The target is a sesquiterpene synthase from lamiids, possibly just one domain of it.

Target sequence: MLDRLLILEVASIESEWLRVTLHKWLDDEYCPEDTNIEISKVAANSYYKSLVEGETDIGDILLKMASELESISYQDSFHGAFSSANAAVNLIIQRIGQL

Starting minibinder: DDEEEESIEEKIRAFKERRERPFQGLKYIMKQQGSKNVEEKIKKLEELAEKEDKEVKARLLAQ

The two are predicted to dock like this:
Amino acid sequence: MLDRLLILEVASIESEWLRVTLHKWLDDEYCPEDTNIEISKVAANSYYKSLVEGETDIGDILLKMASELESISYQDSFHGAFSSANAAVNLIIQRIGQL
Amino acid sequence: DDEEEESIEEKIRAFKERRERPFQGLKYIMKQQGSKNVEEKIKKLEELAEKEDKEVKARLLAQ
């Protein structure tokens, strides 16, 4: 019970970090648009689920995230599901590598 | 004010290059992690990248 509460707390903190950070990254690297808000929410939720499940394989995290991001409409965007997931996982790795 | 076909193609090229650099890094890290079925996973990811390329190109050409 206690270990699960800690996992959920960490997953919540890390997913919120990703939501904020990916949104800013997409706006800065591509352009500000409302779609980036939805992208960051879906990506963060996917990462939350991966953390709760104990997933540590970055390839599996990336595959799942890209799959979930394919449901978003990228109508006028210069990027898409894979590029968004790729950016998100790169941000995750940079965070993990920094102490 | 005329749109140039070369300008659209250069936008597609820049998009692919911006994505490819981080992706190469991720593939390296996946291999270093010792993940099972890493080559199969990389192939699936490359297929997703190709699908995205087609979708981005279609969106730019439809403008």

All structures here are computed, so every effect on binding is a prediction rather than a measurement.

## Mutant 1

L26F with R59Q is a much poorer predicted binder than the starting design, our initial baseline. In the binder's first helix, Leu26 touches target Asn86, Val89 and Ile93. The larger Phe keeps Val89 but shifts toward Ile58, Gly59 and Leu62, and binder Gln33 loses its backbone hydrogen bonds, suggesting crowding. In the second helix, Gln59 retains Arg's bond to the target Tyr74 backbone but drops those to Ser77 and His79.

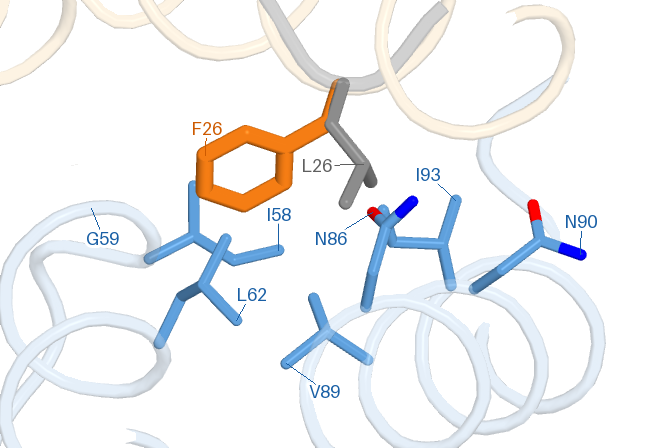
L26F among target Ile58, Leu62, Asn86 and Val89, with the old side chain gray, the new one orange and target residues blue. Dashes in these pictures mark polar contacts in a single prediction; the text goes by what most predictions agree on, which may be fewer bonds.

## Mutant 2

Combining R19T and Q33F gives a poorer predicted binder. Thr19 preserves Arg's contacts with target Phe82, Ser83 and Asn86. Phe33 cannot replace Gln's hydrogen bonds to the backbone of target Thr56 and Ile58 and finds no steady partner, making it the likelier culprit.

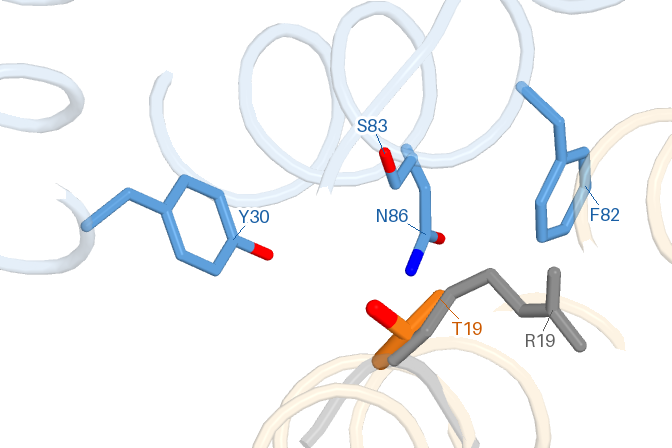
R19T beside target Phe82, Ser83 and Asn86.

## Mutant 3

With L48V and K51E, both in the second helix, the design is a poorer predicted binder. Val48 still reaches target Phe82, but reversing the charge at 51 removes the salt bridge to target Glu70. Binder Phe15 and Val56 also slip away from target His79, so the cost may be spread out.

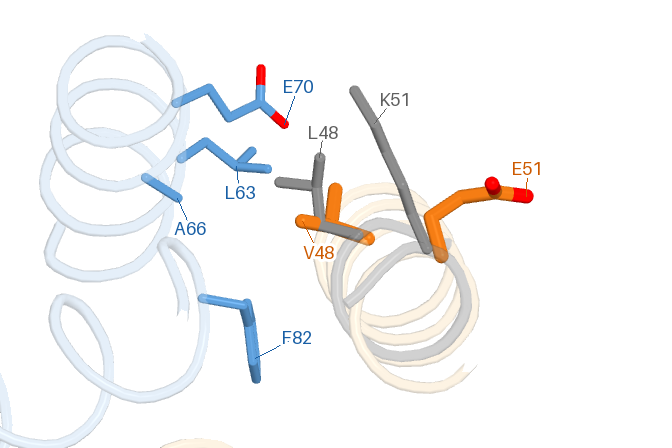
L48V and K51E near target Glu70 and Phe82.

## Mutant 4

F15Y plus L45G makes a poorer predicted binder. Tyr15 adds hydrogen bonds to target Gly80 and Ser83 but leaves Phe78. Gly45 has no side chain to fill Leu's place against target Leu62, Leu63 and Phe82, probably leaving a hydrophobic gap.

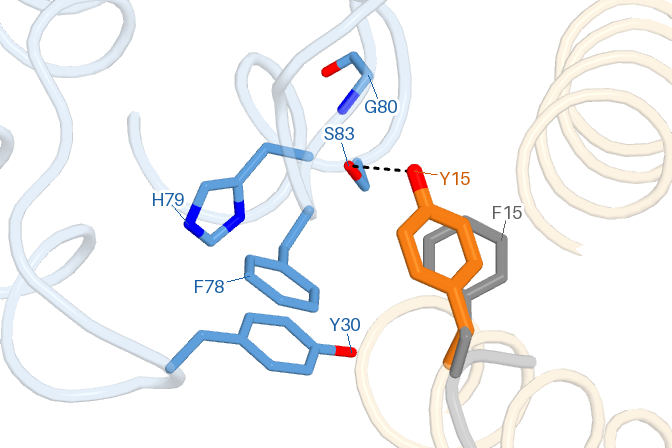
F15Y near target Phe78, Gly80 and Ser83.

## Mutant 5

The E52Q and R59K mutant is a poorer predicted binder. Binder Glu52 hydrogen-bonds to the target backbone from Gly80 through Ser83, where a helix begins and exposed NH groups typically welcome a negative charge. Neutral Gln loses the bonds to Gly80 and Ala81, plausibly weakening that anchor. Lys59 also gives up Arg's bond to target His79.

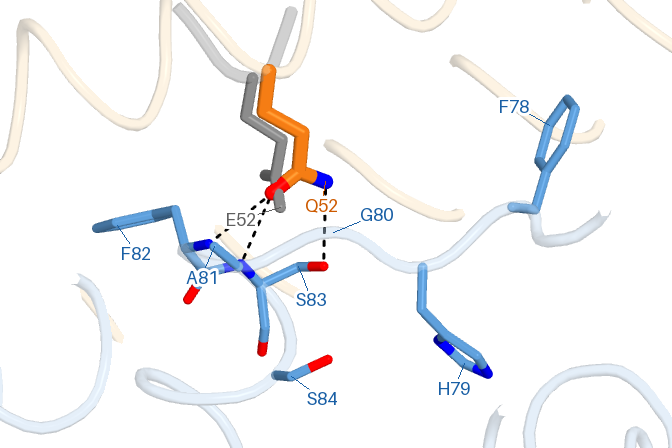
E52Q beside target Gly80, Ala81, Phe82 and Ser83.

## Mutant 6

Pairing L45I with E52P yields a far poorer predicted binder. The model cannot place it reliably, so there are no new contacts to compare. Proline removes the Glu52 carboxylate and probably disrupts the second helix, while beta-branched Ile may fit Leu45's site less well.

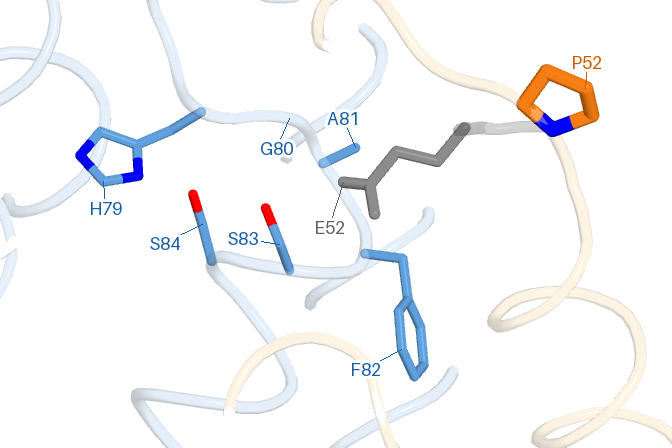
E52P with target Gly80 through Ser83.

## Mutant 7

M30Y with S35T is a comparable predicted binder, so the baseline stays. Binder Tyr30 keeps Met's contacts with target Ile58 and Gly59 and adds a hydrogen bond to Asp57, without evident benefit. In the binder's connecting loop, Thr35 bonds to that same Asp as Ser did.

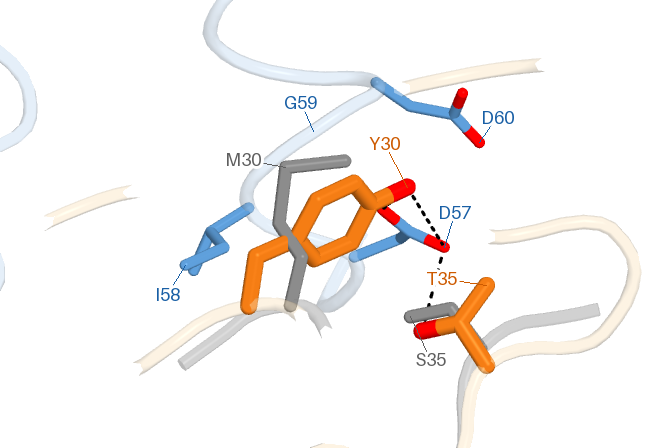
M30Y and S35T around target Asp57, Ile58 and Gly59.

## Mutant 8

R19Q and P22I together make a better predicted binder and become the baseline. Gln19 gives up Arg's contact with target Phe82, but its amide adds hydrogen bonds to Asn86 and the Ser83 backbone. Pro22 touched only target Asn90, whereas Ile also reaches Trp25 and Asn86. Removing a proline may steady the first helix too, though neither edit can be credited alone.

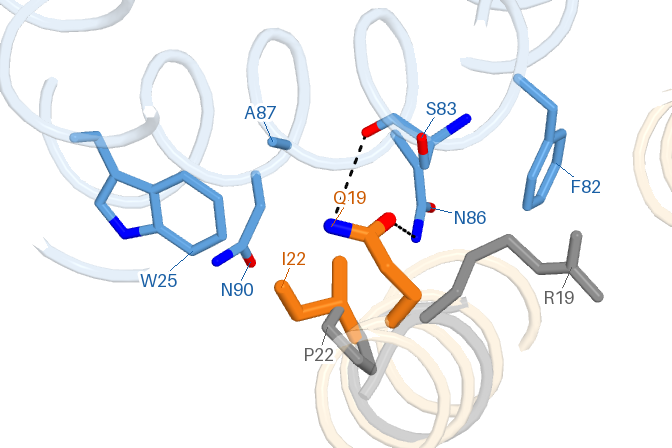
R19Q and P22I facing target Trp25, Ser83, Asn86 and Asn90.

## Mutant 9

Adding K44H and R59A leaves an equivalent predicted binder, and neither edit is kept. His44 meets target Leu63, which Lys only grazed. Ala59 trades Arg's backbone bonds to target Tyr74, Ser77 and His79 for contact with Phe78, so those bonds appear dispensable.

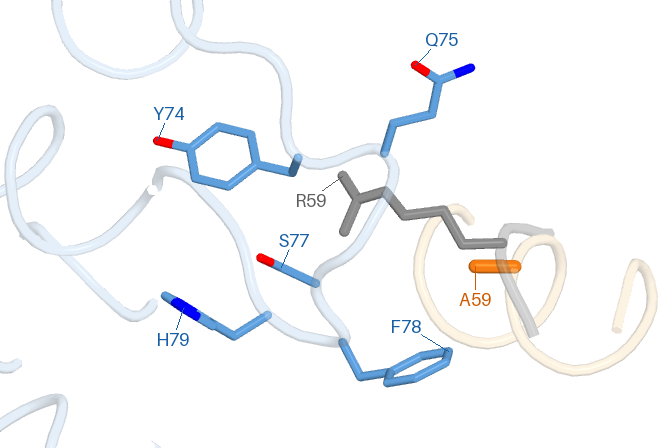
R59A near target Tyr74, Ser77, Phe78 and His79.

## Mutant 10

F15L with R59T is a better predicted binder, and both edits carry forward. Phe15 lay against target Trp25, Tyr30, His79 and Ser83; the smaller Leu settles against Glu29 and Tyr30, and binder Gln19 gains a hydrogen bond to that tyrosine. Thr59 swaps Arg's backbone bonds for contact with target Asp76 and Phe78. Compact side chains may let both helices seat more comfortably.

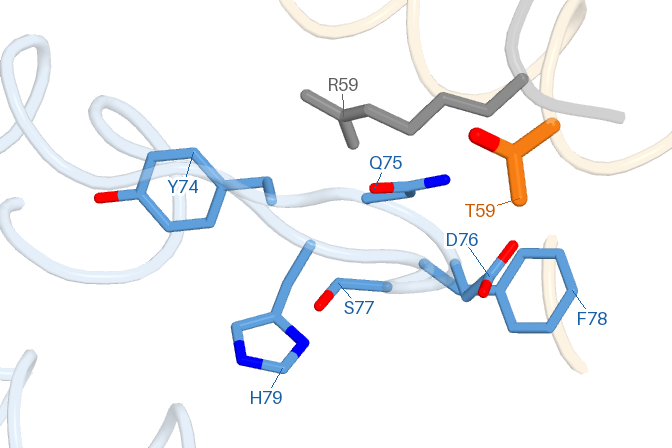
R59T beside target Tyr74, Asp76 and Phe78.

## Mutant 11

Introducing Q32K and L60K produces a poorer predicted binder. Neither Gln nor Lys at 32 holds a steady target contact. Lys60 abandons Leu's contact with target Phe78 to bond with the Gln75 and Ser77 backbone, apparently a bad exchange for hydrophobic cover. Binder Leu15 and Gln19 also lose target Tyr30.

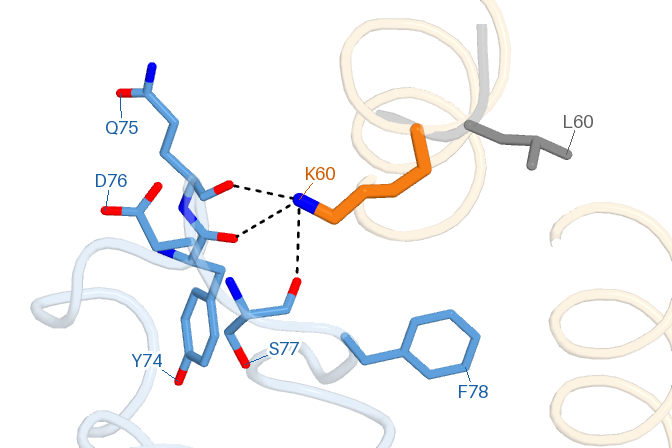
L60K near target Gln75, Ser77 and Phe78.

## Mutant 12

The R18K and K44R mutant is a similar predicted binder, leaving the baseline in place. Lys18 maintains Arg's salt bridge to target Glu29, so either positive side chain seems to serve. Arg44 makes fuller contact with target Leu63 than Lys did, to no visible advantage.

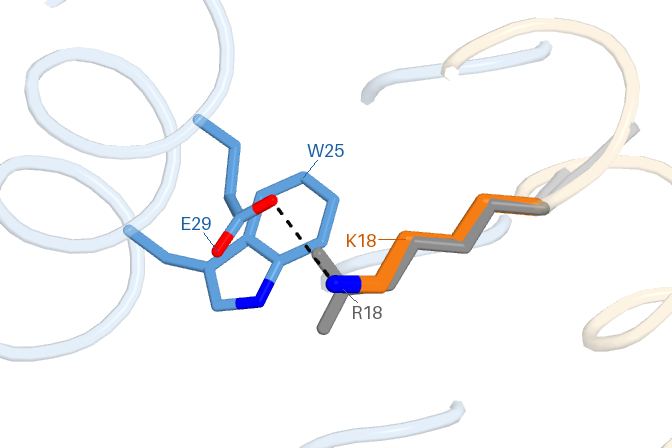
R18K with target Trp25 and Glu29.

## Mutant 13

Q19R plus A49Q turns out to be a poorer predicted binder. Arg19 regains target Phe82 but forfeits Gln's side-chain hydrogen bonds to Tyr30, Ser83 and Asn86. Gln49 touches target Phe82 as Ala did, so the lost bonds are the more visible explanation, although added bulk at 49 could contribute.

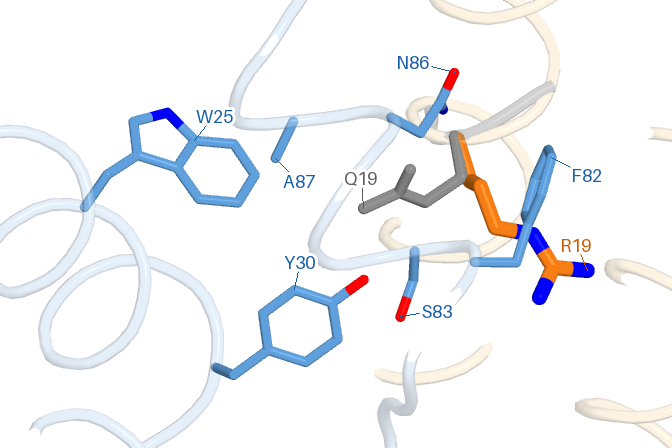
Q19R among target Tyr30, Phe82, Ser83 and Asn86.

## Mutant 14

With I22A and T59R, we get a poorer predicted binder. Ala22 hardly reaches target Asn86 and Asn90, and binder Gln19 loses its side-chain hydrogen bonds, hinting that Ile helps support them. Arg59 leaves target Asp76 and Phe78 and recovers its old backbone bonds, which do not rescue the pair.

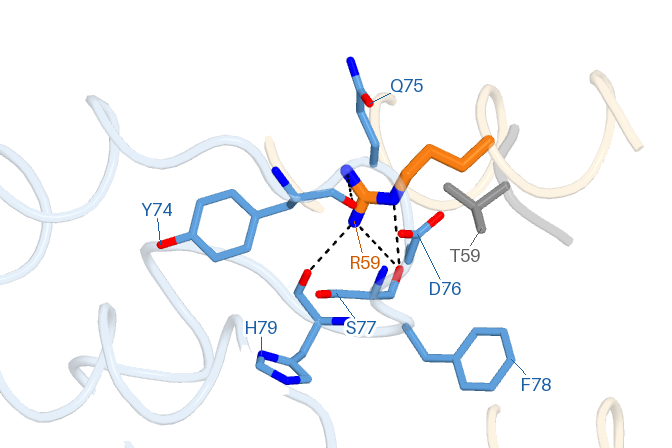
T59R beside target Tyr74, Ser77, Phe78 and His79.

## Mutant 15

S35E with L48M is an equally good predicted binder and is not adopted. Glu35 replaces Ser's hydrogen bond to target Asp57 with a nearby like charge. It also bonds to the target backbone at Ile58 and Gly59, perhaps compensating as binder Gln33 lets go. Met48 moves from Leu's contact with target Glu70 to Ala66 and Ser67.

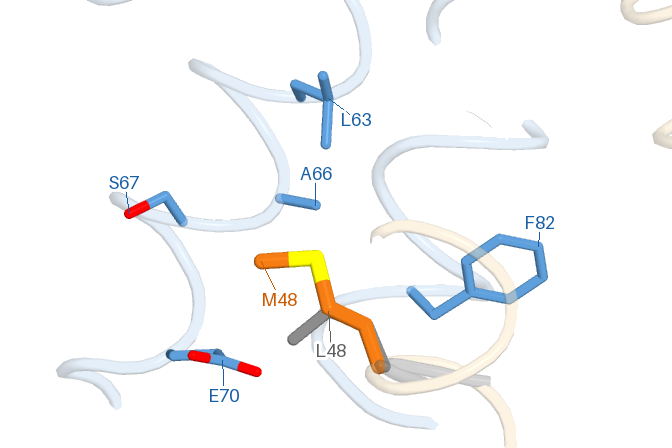
L48M near target Ala66, Ser67 and Glu70.

## Mutant 16

L26G and L48Y give a much poorer predicted binder. Gly26 loses target Val89, only brushes Asn86 and may loosen the first helix. Tyr48 extends beyond target Glu70 to Leu63, Ala66 and Ser67, while several first-helix contacts rearrange. Both Phe and Gly at 26 accompany large setbacks, suggesting that size matters there, though each came with another edit.

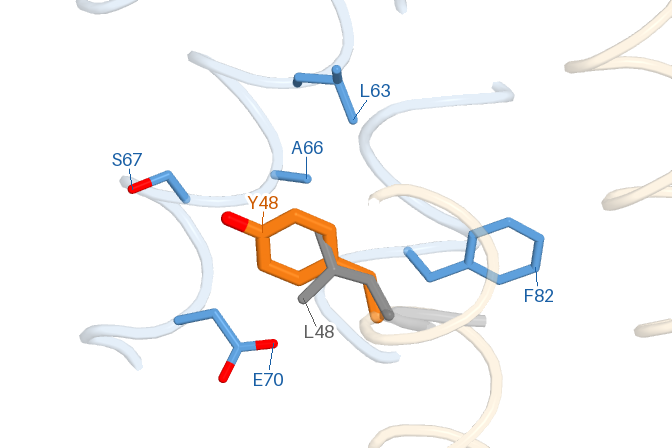
L48Y against target Leu63, Ala66, Ser67 and Glu70.

## Mutant 17

Combining R18K with K51E results in a comparable predicted binder, so the baseline holds. Lys18 again pairs with target Glu29. Glu51 replaces the salt bridge to target Glu70 with a like-charge approach, yet seems to cost little. That weakens the case for blaming K51E alone in mutant 3.

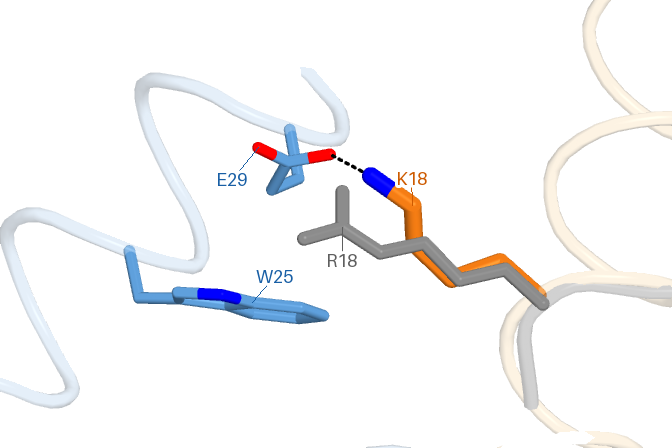
R18K alongside target Trp25 and Glu29.

## Mutant 18

K44R with A49V is neither a better nor a poorer predicted binder, and both edits are left out. Arg44 again reaches target Leu63, and Val49 keeps Ala's contact with target Phe82, which suggests room for a slightly larger nonpolar group.

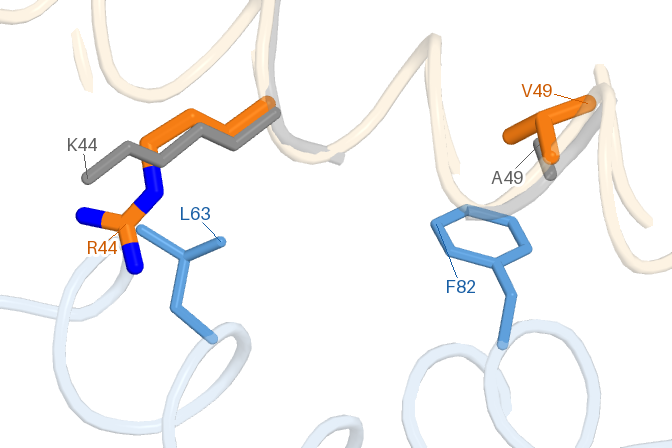
A49V and K44R near target Leu63 and Phe82.

## The overall best design

Mutant 10 is the best predicted binder, differing from the start by F15L, R19Q, P22I and R59T. Its interface is modelled with confidence.

Final sequence: DDEEEESIEEKIRALKERQERIFQGLKYIMKQQGSKNVEEKIKKLEELAEKEDKEVKATLLAQ

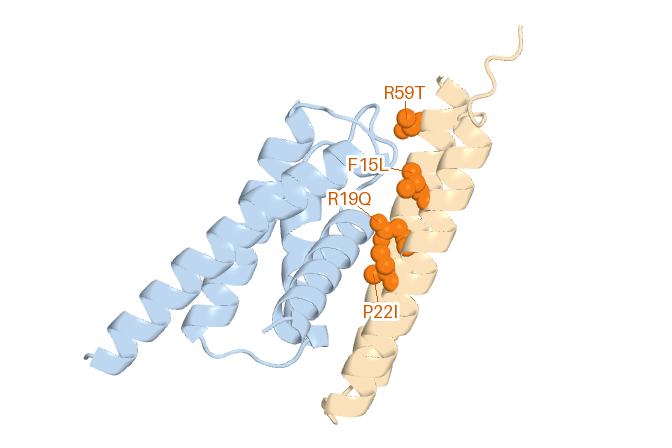
The final complex, with the target pale blue, the binder pale orange and side chains that differ from the start as orange spheres.

## What this target wants

The predictions favor a polar anchor on each binder helix: Gln19 bonding to target Tyr30, Ser83 and Asn86, and Glu52 bonding to the target backbone from Gly80 to Ser83. Around them, they favor medium-sized hydrophobic side chains. Binder Leu15 meets target Tyr30, Ile22 covers Asn86 and Asn90, Leu26 meets Val89, and Leu45 fills the site by Leu62, Leu63 and Phe82. Target Phe78 appears to suit compact Thr59 and nonpolar Leu60 on the binder.

Near target Asp57, the favored designs keep binder Lys41's salt bridge and a backbone hydrogen-bond partner such as Gln33. Binder position 18 takes Arg or Lys opposite target Glu29, while 35, 44 and 51 look more forgiving.

With the caveat that every edit came paired, the predictions argue against glycine at 26 or 45, phenylalanine at 26 or 33, glutamine or proline at 52, and lysine at 60. Extra hydrogen bonds alone do not reliably make a better predicted binder.